Pairing with a Strand and Packing on a Helix: A Minibinder for NADH-Flavin Reductase

A binder for this site must solve two chemical problems at once. One part of the surface is a strand whose backbone can pair with a strand from a partner. Beside it lies a helix with a largely greasy face, which rewards nonpolar side chains. Charged and polar groups fringe both, so a side chain that suits the middle may be wrong a few residues away.

The target is NADH-flavin reductase from Leuconostoc mesenteroides, an enzyme that uses NADH to reduce flavins; the sequence shown may be one domain of it. The structures and the changes in binding described here are all computed, and none has been measured at the bench.

Target sequence: MEKDAFALTKEELLQFDVIINAFATAPALAYRHIDLAAYLIGLFRETIVPRLIFILGAGSLMTGEDNHLLLEDLKKLPDAASWVSIPDNQKKELDFLRNIDNVNWTGVSPGITFQAGEATQYKLGTDYLLFGEDNESVTNSGTMAKAIVSEIIKPSSEKSVSQWLMLNSLNKRATFL
Starting binder, 66 residues: GKLNVIIIYAAPPDDGDDDVVVAGPAVVDPNDDTPPRVGKGMSPDERLSVALASDLRDAVKEENRQ

Modelled complex:
């Protein structure tokens, strides 16, 4: 039923069209985001299939007139020390991925609030944080799933084997966690 | 079906009934009907990973029905 991802071989994984990395950790283990990304990339150097899709984090998006990383704003929040290793390591994961030009990978970031919830309409962007009609930056898990499947079937852009997308749900109704 | 997808997510260990659980990266097959599990002691990010894996499985299954 469940299988350790680090135990999967290249041969086993070549059966798939797409590998979706939705792995997340507790803050103390946030470095494992980088470990898993490096493992998957290392298996598939010089390949086009499978496509690797990484769910990343909003801390790596730029915002403001000065184009600063959202991560810098997150570090200033009063309780950041208890969780900021997660977006910090997700930024390092993206930095690693951006140096990879011989694997077919795509990164997808939610908005500031990433929560369980039903699929909504959405908009996509790159590099910059997006906001909805009520100035909220929210992505529901159902919206993320819908957008990822749509992107697999009909890529929004294809300039290269690597790209970075930002996803924002367009629904005002937030689901409480 | 048309899409052959594997999903990696924060799955709790199978063994143990510890109050503290370190979830490892695991895979779910979208054709497997077993729901992803949530373990005791999972962080909010880990719980969201489980919810997202379930939503991805459902979205892939729906696309493959077409």

In the starting model, binder strand 1 (Asn4 to Tyr9) pairs with the target strand around Val18 to Ile20. Binder strand 2 runs near target residues Lys3 and Ala5. The binder's helix 1 lies against the target helix that includes Ala145, Ile148 and Val149, and also reaches target Phe114. Each variant below changes the incumbent, the best design so far, and replaces it only if predicted binding improves.

Variant 1. The replacement is Asp45Gly, at the start of helix 1. In the incumbent, Asp45 only grazes target Ala24, Thr25 and Ile86. What Asp45Gly does, basically, is leave predicted binding as it was, so the incumbent stays. Gly45 keeps just a light touch on target Ala24. Since the aspartate made no firm contact, there was probably little to lose.

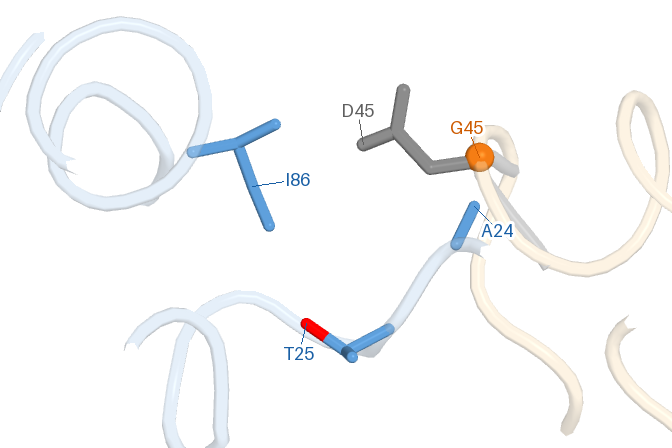
Close-up of Asp45Gly, with the old side chain gray, the new one orange, and target residues Ala24, Thr25 and Ile86 blue. These views use one predicted model apiece and draw its polar contacts as dashes; the discussion ignores those that don't recur across predictions.

Variant 2. Leu3Phe changes a loop residue just ahead of strand 1. Leu3 packs against target Ile152 and Ile153. By the model's account, Leu3Phe appears to be neutral for binding, and the incumbent is kept. Phe3 holds both isoleucines and adds target Asp17. One nonpolar side chain has taken over from another, which may be why little changes.

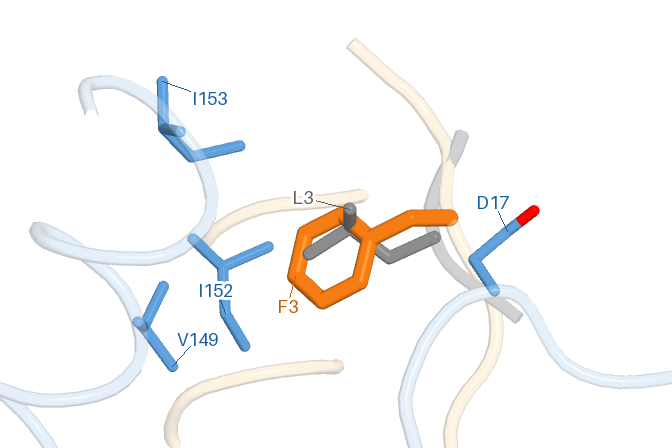
Close-up of Leu3Phe, with target residues Asp17, Val149, Ile152 and Ile153.

Variant 3. Ala59Gln falls on helix 1, where Ala59 packs against target Ala145. Under Ala59Gln, predicted binding to the target is unaffected, and the incumbent stands. Gln59 still meets Ala145 and now also reaches target Lys146 and Val149, while binder Leu52 gains packing on Ala145. The longer side chain finds more surface, yet these added contacts bring no predicted gain.

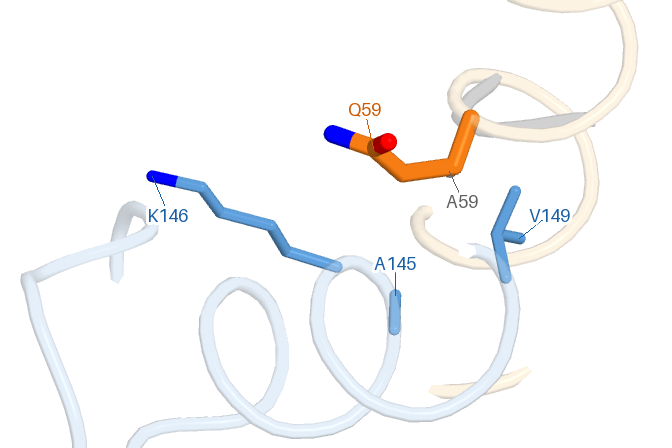
Close-up of Ala59Gln, with target residues Ala145, Lys146 and Val149.

Variant 4. Two replacements arrive together at the start of helix 1: Asp45Glu and Glu46Lys. Asp45 grazes target Ala24, Thr25 and Ile86; Glu46 packs on target Thr25 and Ala26. The predicted binding call for the pair is unchanged relative to the incumbent, which is retained. Glu45 now packs on Ile86, and Lys46 keeps Thr25 but not Ala26. Elsewhere, Ala59 gains Val149, while Val27 loses its backbone pairing with target Lys3 and its packing on Leu8, and Ser43 loses Ala26. The contacts do not show why the sum comes out even.

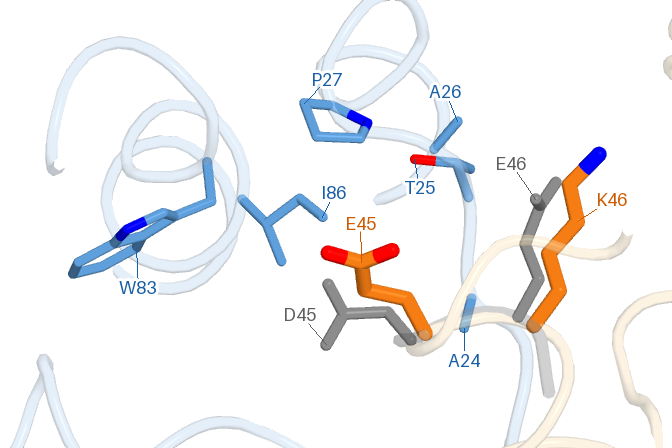
Close-up of Asp45Glu and Glu46Lys, with target residues Ala24, Thr25, Ala26, Pro27, Trp83 and Ile86.

Variant 5. Leu3Tyr returns to the loop position that packs on target Ile152 and Ile153. The effect of Leu3Tyr is predicted to be neutral for binding, so the incumbent does not change. Tyr3 packs on the same two isoleucines. Its aromatic ring can presumably cover them much as leucine does, and its hydroxyl makes no recorded bond with the target.

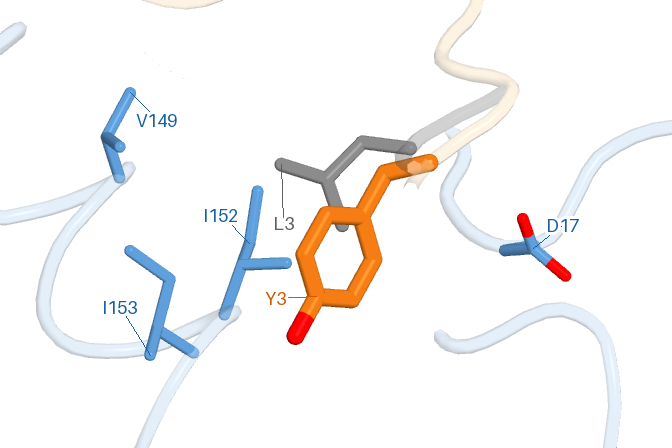
Close-up of Leu3Tyr, with target residues Asp17, Val149, Ile152 and Ile153.

Variant 6. Leu56Asn sits midway along helix 1, where Leu56 packs on target Ile20, Ala145 and Ile148, touching both the strand and the helix of the site. What Leu56Asn does, basically, is reduce predicted binding by a large margin, and the incumbent is kept. Asn56 has no lasting contact with the target, and the binder is modelled in a different pose. A likely reason is that a polar amide is a poor substitute for leucine in a greasy pocket.

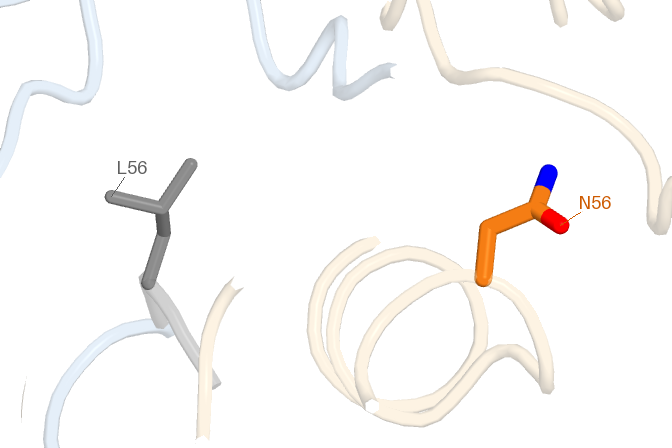
Close-up of Leu56Asn, with the old binder laid onto the new pose; no target residue is close enough to be drawn.

Variant 7. Ile6Val lies in strand 1. Ile6 packs on target Leu13, Phe16 and Ile19, and its backbone pairs with Val18 and Ile20. By the model's account, Ile6Val appears to be neutral for binding, and the incumbent continues. Val6 keeps the backbone pairing and the packing on Phe16 and Ile19, but gives up Leu13. Valine is slightly smaller and still nonpolar, which probably explains how little is disturbed.

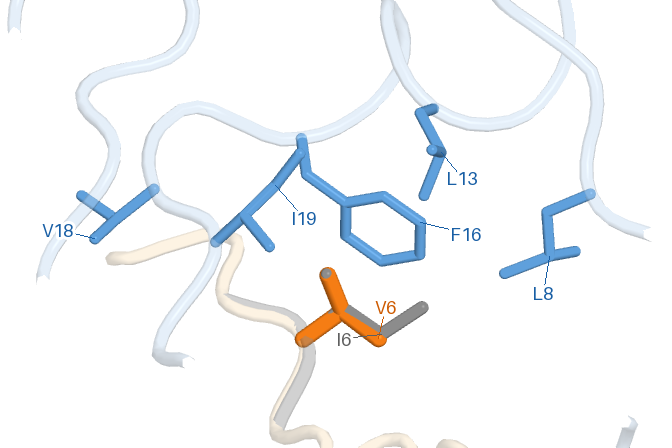
Close-up of Ile6Val, with target residues Leu8, Leu13, Phe16, Val18 and Ile19.

Variant 8. Gly24Ser in strand 2 is combined with Ala51Gly in helix 1. Gly24 brushes target Phe23 and Arg32; Ala51 brushes Ala116 and Ser141. Under this pair, predicted binding to the target is unaffected, and the incumbent stays in place. Ser24 has the same light touches as the glycine, and Gly51 has no steady contact. Both positions appear to sit at the margin of the interface, so small side chains there probably matter little.

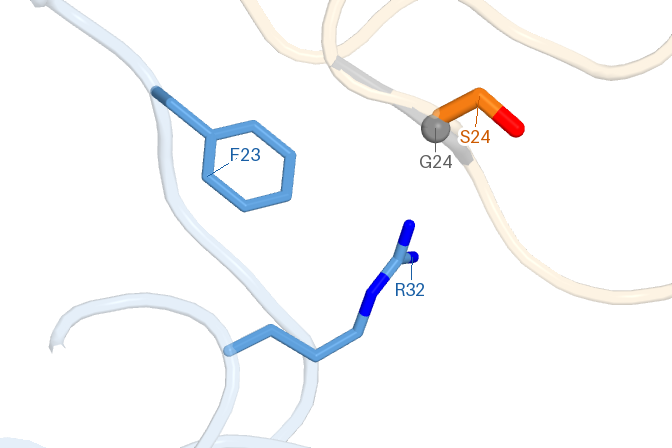
Close-up of Gly24Ser, with target residues Phe23 and Arg32.

Variant 9. Pro25Arg in strand 2 comes with Arg37Lys in a loop. Pro25 pairs through its backbone with target Ala5 and packs on Ala5, Phe6 and Phe23; Arg37 forms a salt bridge with target Glu2. The predicted binding call is unchanged relative to the incumbent, which is carried on. Arg25 merely skims Glu2, and Lys37 loses the salt bridge without replacing it. Binder Ile8 trades target Ala5 for Leu8 and Phe23, Val5 loses Val18, and Val27 loses its pairing with Lys3. With so much contact lost, the even result is not explained by the contacts.

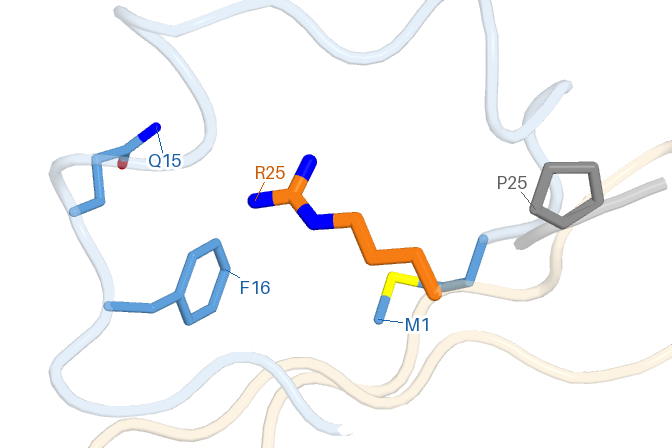
Close-up of Pro25Arg, with the old binder laid onto the new pose and target residues Met1, Gln15 and Phe16.

Variant 10. Leu3Ala is joined by Ala26Glu in strand 2. Leu3 packs on target Ile152 and Ile153, while Ala26 lightly touches Glu2, Lys3 and Ala5. The effect of the pair is predicted to be neutral for binding, and the incumbent remains. Ala3 is left with faint contact to Asp17 and Ile153, and Glu26 with faint contact to Met1. Binder Tyr9 loses its hydrogen bond to Glu2, Pro25 its backbone pairing with Ala5, and Ile8 exchanges Ala5 for Leu8; Glu63 gains packing on Lys154. The contacts leave the neutral result unexplained, and the two replacements cannot be judged apart.

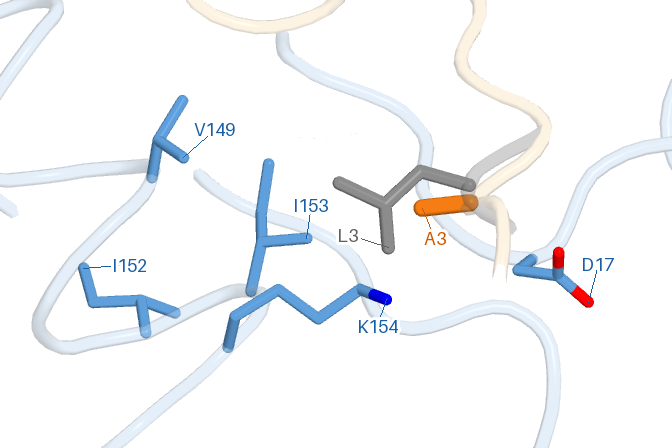
Close-up of Leu3Ala, with target residues Asp17, Val149, Ile152, Ile153 and Lys154.

Variant 11. Asn4Arg is at the start of strand 1. The side chain of Asn4 hydrogen-bonds to the backbone of target Gln15 and packs on Phe16, while its backbone bonds with Asp17 and Val18. What Asn4Arg does, basically, is boost predicted binding, and this variant becomes the incumbent. Arg4 keeps all of those contacts, packs on Asp17 as well, and forms a salt bridge with it. The likely gain is one of charge: a positive side chain now meets a negative one. It comes despite the loss of backbone pairing by Pro25 and Val27 in strand 2.

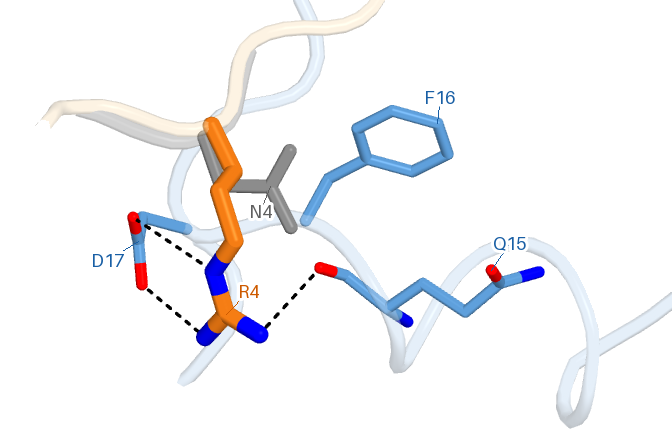
Close-up of Asn4Arg, with target residues Gln15, Phe16 and Asp17.

Variant 12. Pro25Ala revisits strand 2. In the new incumbent, Pro25 makes only slight contact with target Lys3, Asp4 and Ala5. By the model's account, Pro25Ala appears to boost binding, and it joins Asn4Arg in the incumbent. Ala25 pairs through its backbone with Lys3 and packs on Ala5. Binder Val21 and Glu46 also gain hydrogen bonds, to Arg32 and to the backbone of Ala26. Proline limits backbone hydrogen bonding, so its removal may help; but Arg25, tested earlier alongside Arg37Lys, gained no such pairing, so small size may matter too.

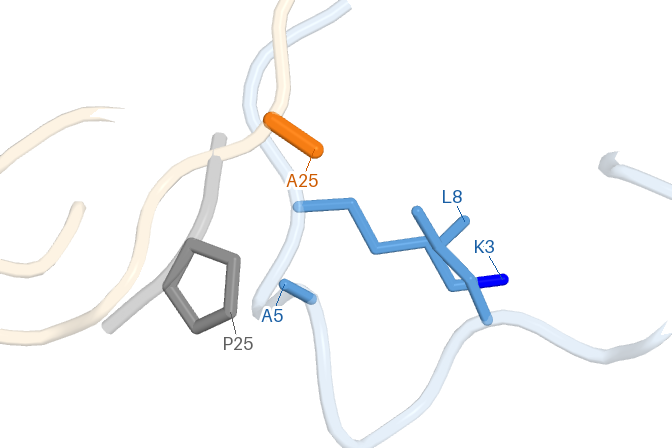
Close-up of Pro25Ala, with the old binder laid onto the new pose and target residues Lys3, Ala5 and Leu8.

Variant 13. Ile8Tyr in strand 1 is paired with Val60Met in helix 1. Ile8 packs on target Ala5 and Leu40 and pairs through its backbone with Ile20, Ala22 and Phe23; Val60 just reaches Val149. Under this pair, predicted binding to the target is worse, and the incumbent is kept. Tyr8 retains the pairing and touches more residues, including Leu8, Leu13 and Leu36, and Met60 packs on Val149. Yet Leu3 loses both isoleucines, and Arg4 no longer packs on Asp17. Added bulk may have pushed neighbors out of place, though which replacement is responsible cannot be told.

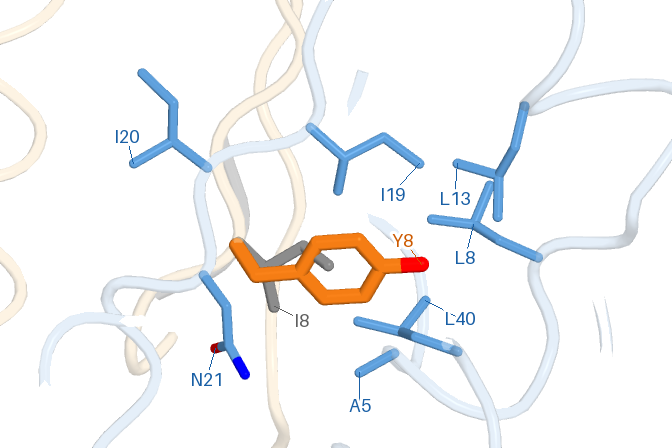
Close-up of Ile8Tyr, with target residues Ala5, Leu8, Leu13, Ile19, Ile20, Asn21 and Leu40.

Variant 14. Lys2Asn, near the start of the chain, accompanies Ser49Trp in helix 1. Lys2 lightly touches target Asp17, and the side chain of Ser49 hydrogen-bonds to the backbone of Ala22. The predicted binding call is far weaker than the incumbent, which is retained. Asn2 touches Asp17 as lightly as before, while Trp49 packs on Ala24 and Thr25 and loses the bond to Ala22. Tyr9 and Val21 lose hydrogen bonds to Glu2 and Arg32. Exchanging a small polar side chain for a large aromatic one is a plausible cause, but the pair was not separated.

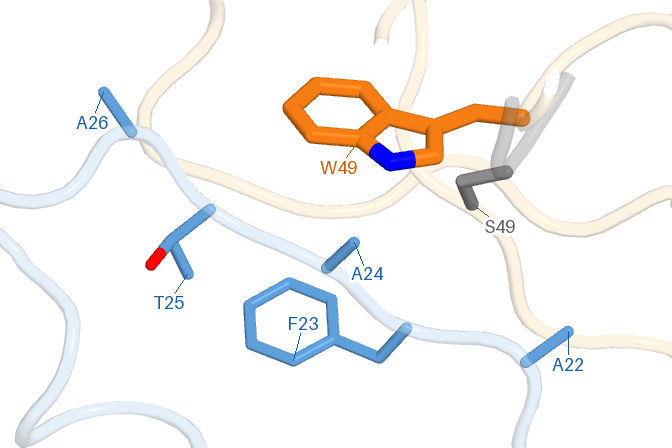
Close-up of Ser49Trp, with target residues Ala22, Phe23, Ala24, Thr25 and Ala26.

Variant 15. Leu48Ser is also in helix 1, where Leu48 packs on target Phe114, Gln115 and Ala116. The effect of Leu48Ser is predicted to be neutral for binding, so the incumbent does not move. Ser48 keeps only Phe114. Tyr9 gains packing on Glu2 and Asp45 on Ile86, while Leu52 loses Ser141 and Ala59 loses Val149. Less nonpolar contact might have been expected to cost something, and the contacts do not settle why it does not.

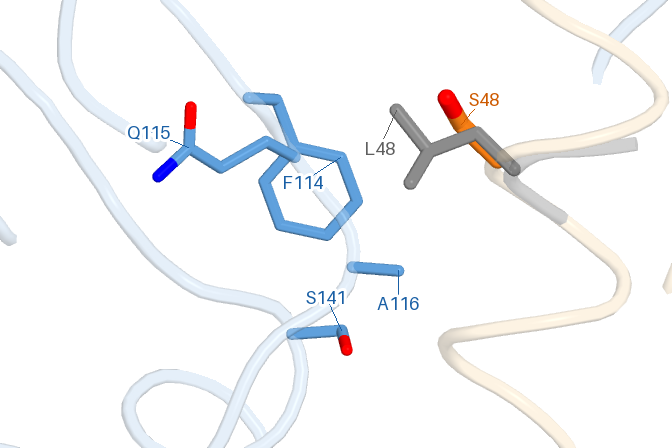
Close-up of Leu48Ser, with target residues Phe114, Gln115, Ala116 and Ser141.

Variant 16. Ala59Arg returns to helix 1, where Ala59 now packs on target Ala145 and Val149. What Ala59Arg does, basically, is reduce predicted binding, and the incumbent holds. Arg59 packs on Lys146 and Val149 but gives up Ala145, and Leu48 loses Ala116. The probable fault is charge: arginine and Lys146 are both positive. The uncharged Gln59 also reached Lys146, without a predicted penalty.

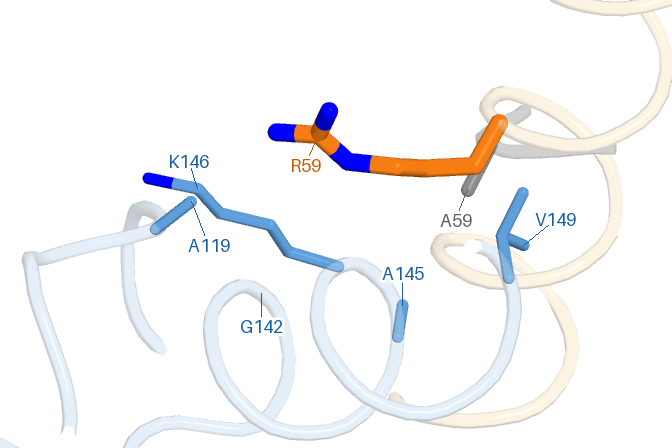
Close-up of Ala59Arg, with target residues Ala119, Gly142, Ala145, Lys146 and Val149.

Variant 17. Asp17Asn, in a binder loop, is combined with Ala26Met in strand 2. The binder's Asp17 has no steady contact with the target, and Ala26 just brushes target Met1. By the model's account, the pair appears to boost binding, and both replacements enter the incumbent. Neither Asn17 nor Met26 gains a steady contact, and Ala25 even loses its packing on target Ala5. The contacts therefore offer no explanation, and credit cannot be assigned to either replacement.

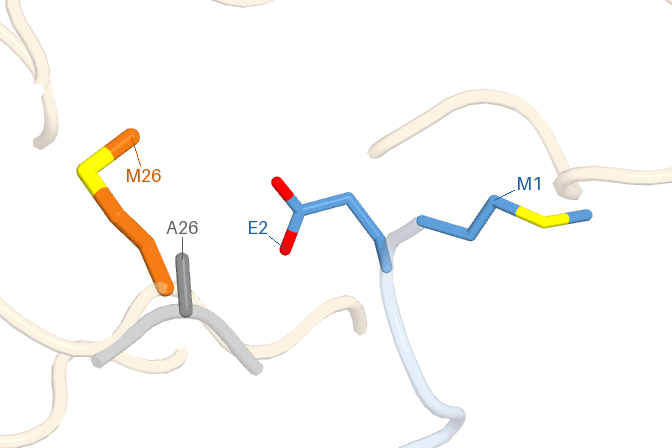
Close-up of Ala26Met, with target residues Met1 and Glu2.

Variant 18. Asp55Glu is in helix 1. The side chain of Asp55 hydrogen-bonds to target Ser141 and to the backbone of Gly142, and packs on both residues. Under Asp55Glu, predicted binding to the target is unaffected, and the incumbent is unchanged. Glu55 keeps both hydrogen bonds and the packing on Ser141, losing only the packing on Gly142. The two side chains share a negative charge and differ modestly in length, which probably accounts for the close match.

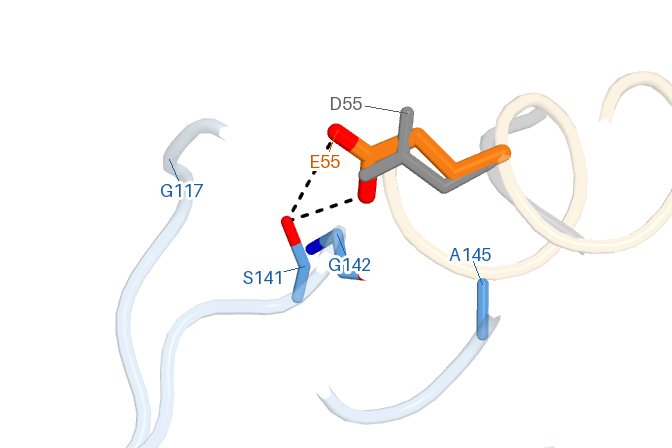
Close-up of Asp55Glu, with target residues Gly117, Ser141, Gly142 and Ala145.

The overall best is therefore the incumbent carrying Asn4Arg, Pro25Ala, Asp17Asn and Ala26Met. Its predicted binding is far better than that of the starting design, and its modelled interface is confident.

Final binder: GKLRVIIIYAAPPDDGNDDVVVAGAMVVDPNDDTPPRVGKGMSPDERLSVALASDLRDAVKEENRQ

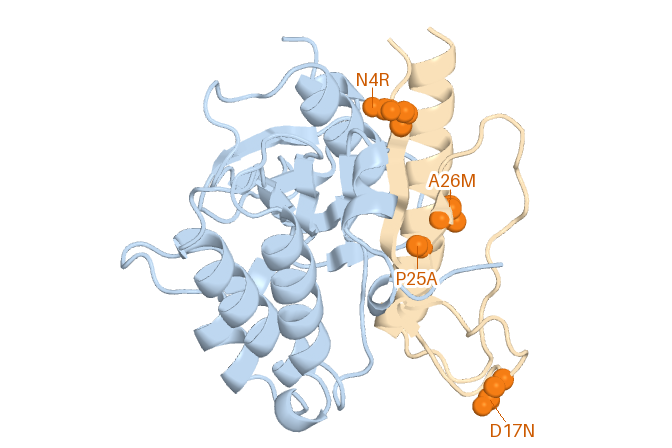
The whole final complex, target pale blue and binder pale orange, with side chains that differ from the start shown as orange spheres.

What does this target want from a binder? The predictions favor a strand that pairs with target residues Val18 to Phe23, led by a positive side chain at position 4 to meet target Asp17. Position 6 needs a nonpolar side chain, and valine serves about as well as isoleucine. At position 25, a small alanine that lets the backbone pair with target Lys3 is preferred to proline.

On the helix, position 56 carries much of the interface and calls for a greasy side chain such as leucine; polar asparagine there is the clearest thing to avoid. Position 59 accepts alanine or glutamine, but a positive charge beside target Lys146 is disfavored. Position 55 suits an acid of either length, facing target Ser141 and Gly142. Positions 3, 45 and 48 look forgiving, although alanine at 3 and glutamate at 45 were tried only in company.

Other lessons stay tentative. Bulk at position 8 or 60, and tryptophan at 49 or the loss of lysine at 2, came with weaker predictions, but neither pair was separated. Asparagine at 17 and methionine at 26 helped together for reasons the contacts do not reveal. The broader lesson is that more contacts do not guarantee a better prediction: what counts is whether each side chain's charge, size and polarity suit the surface it meets.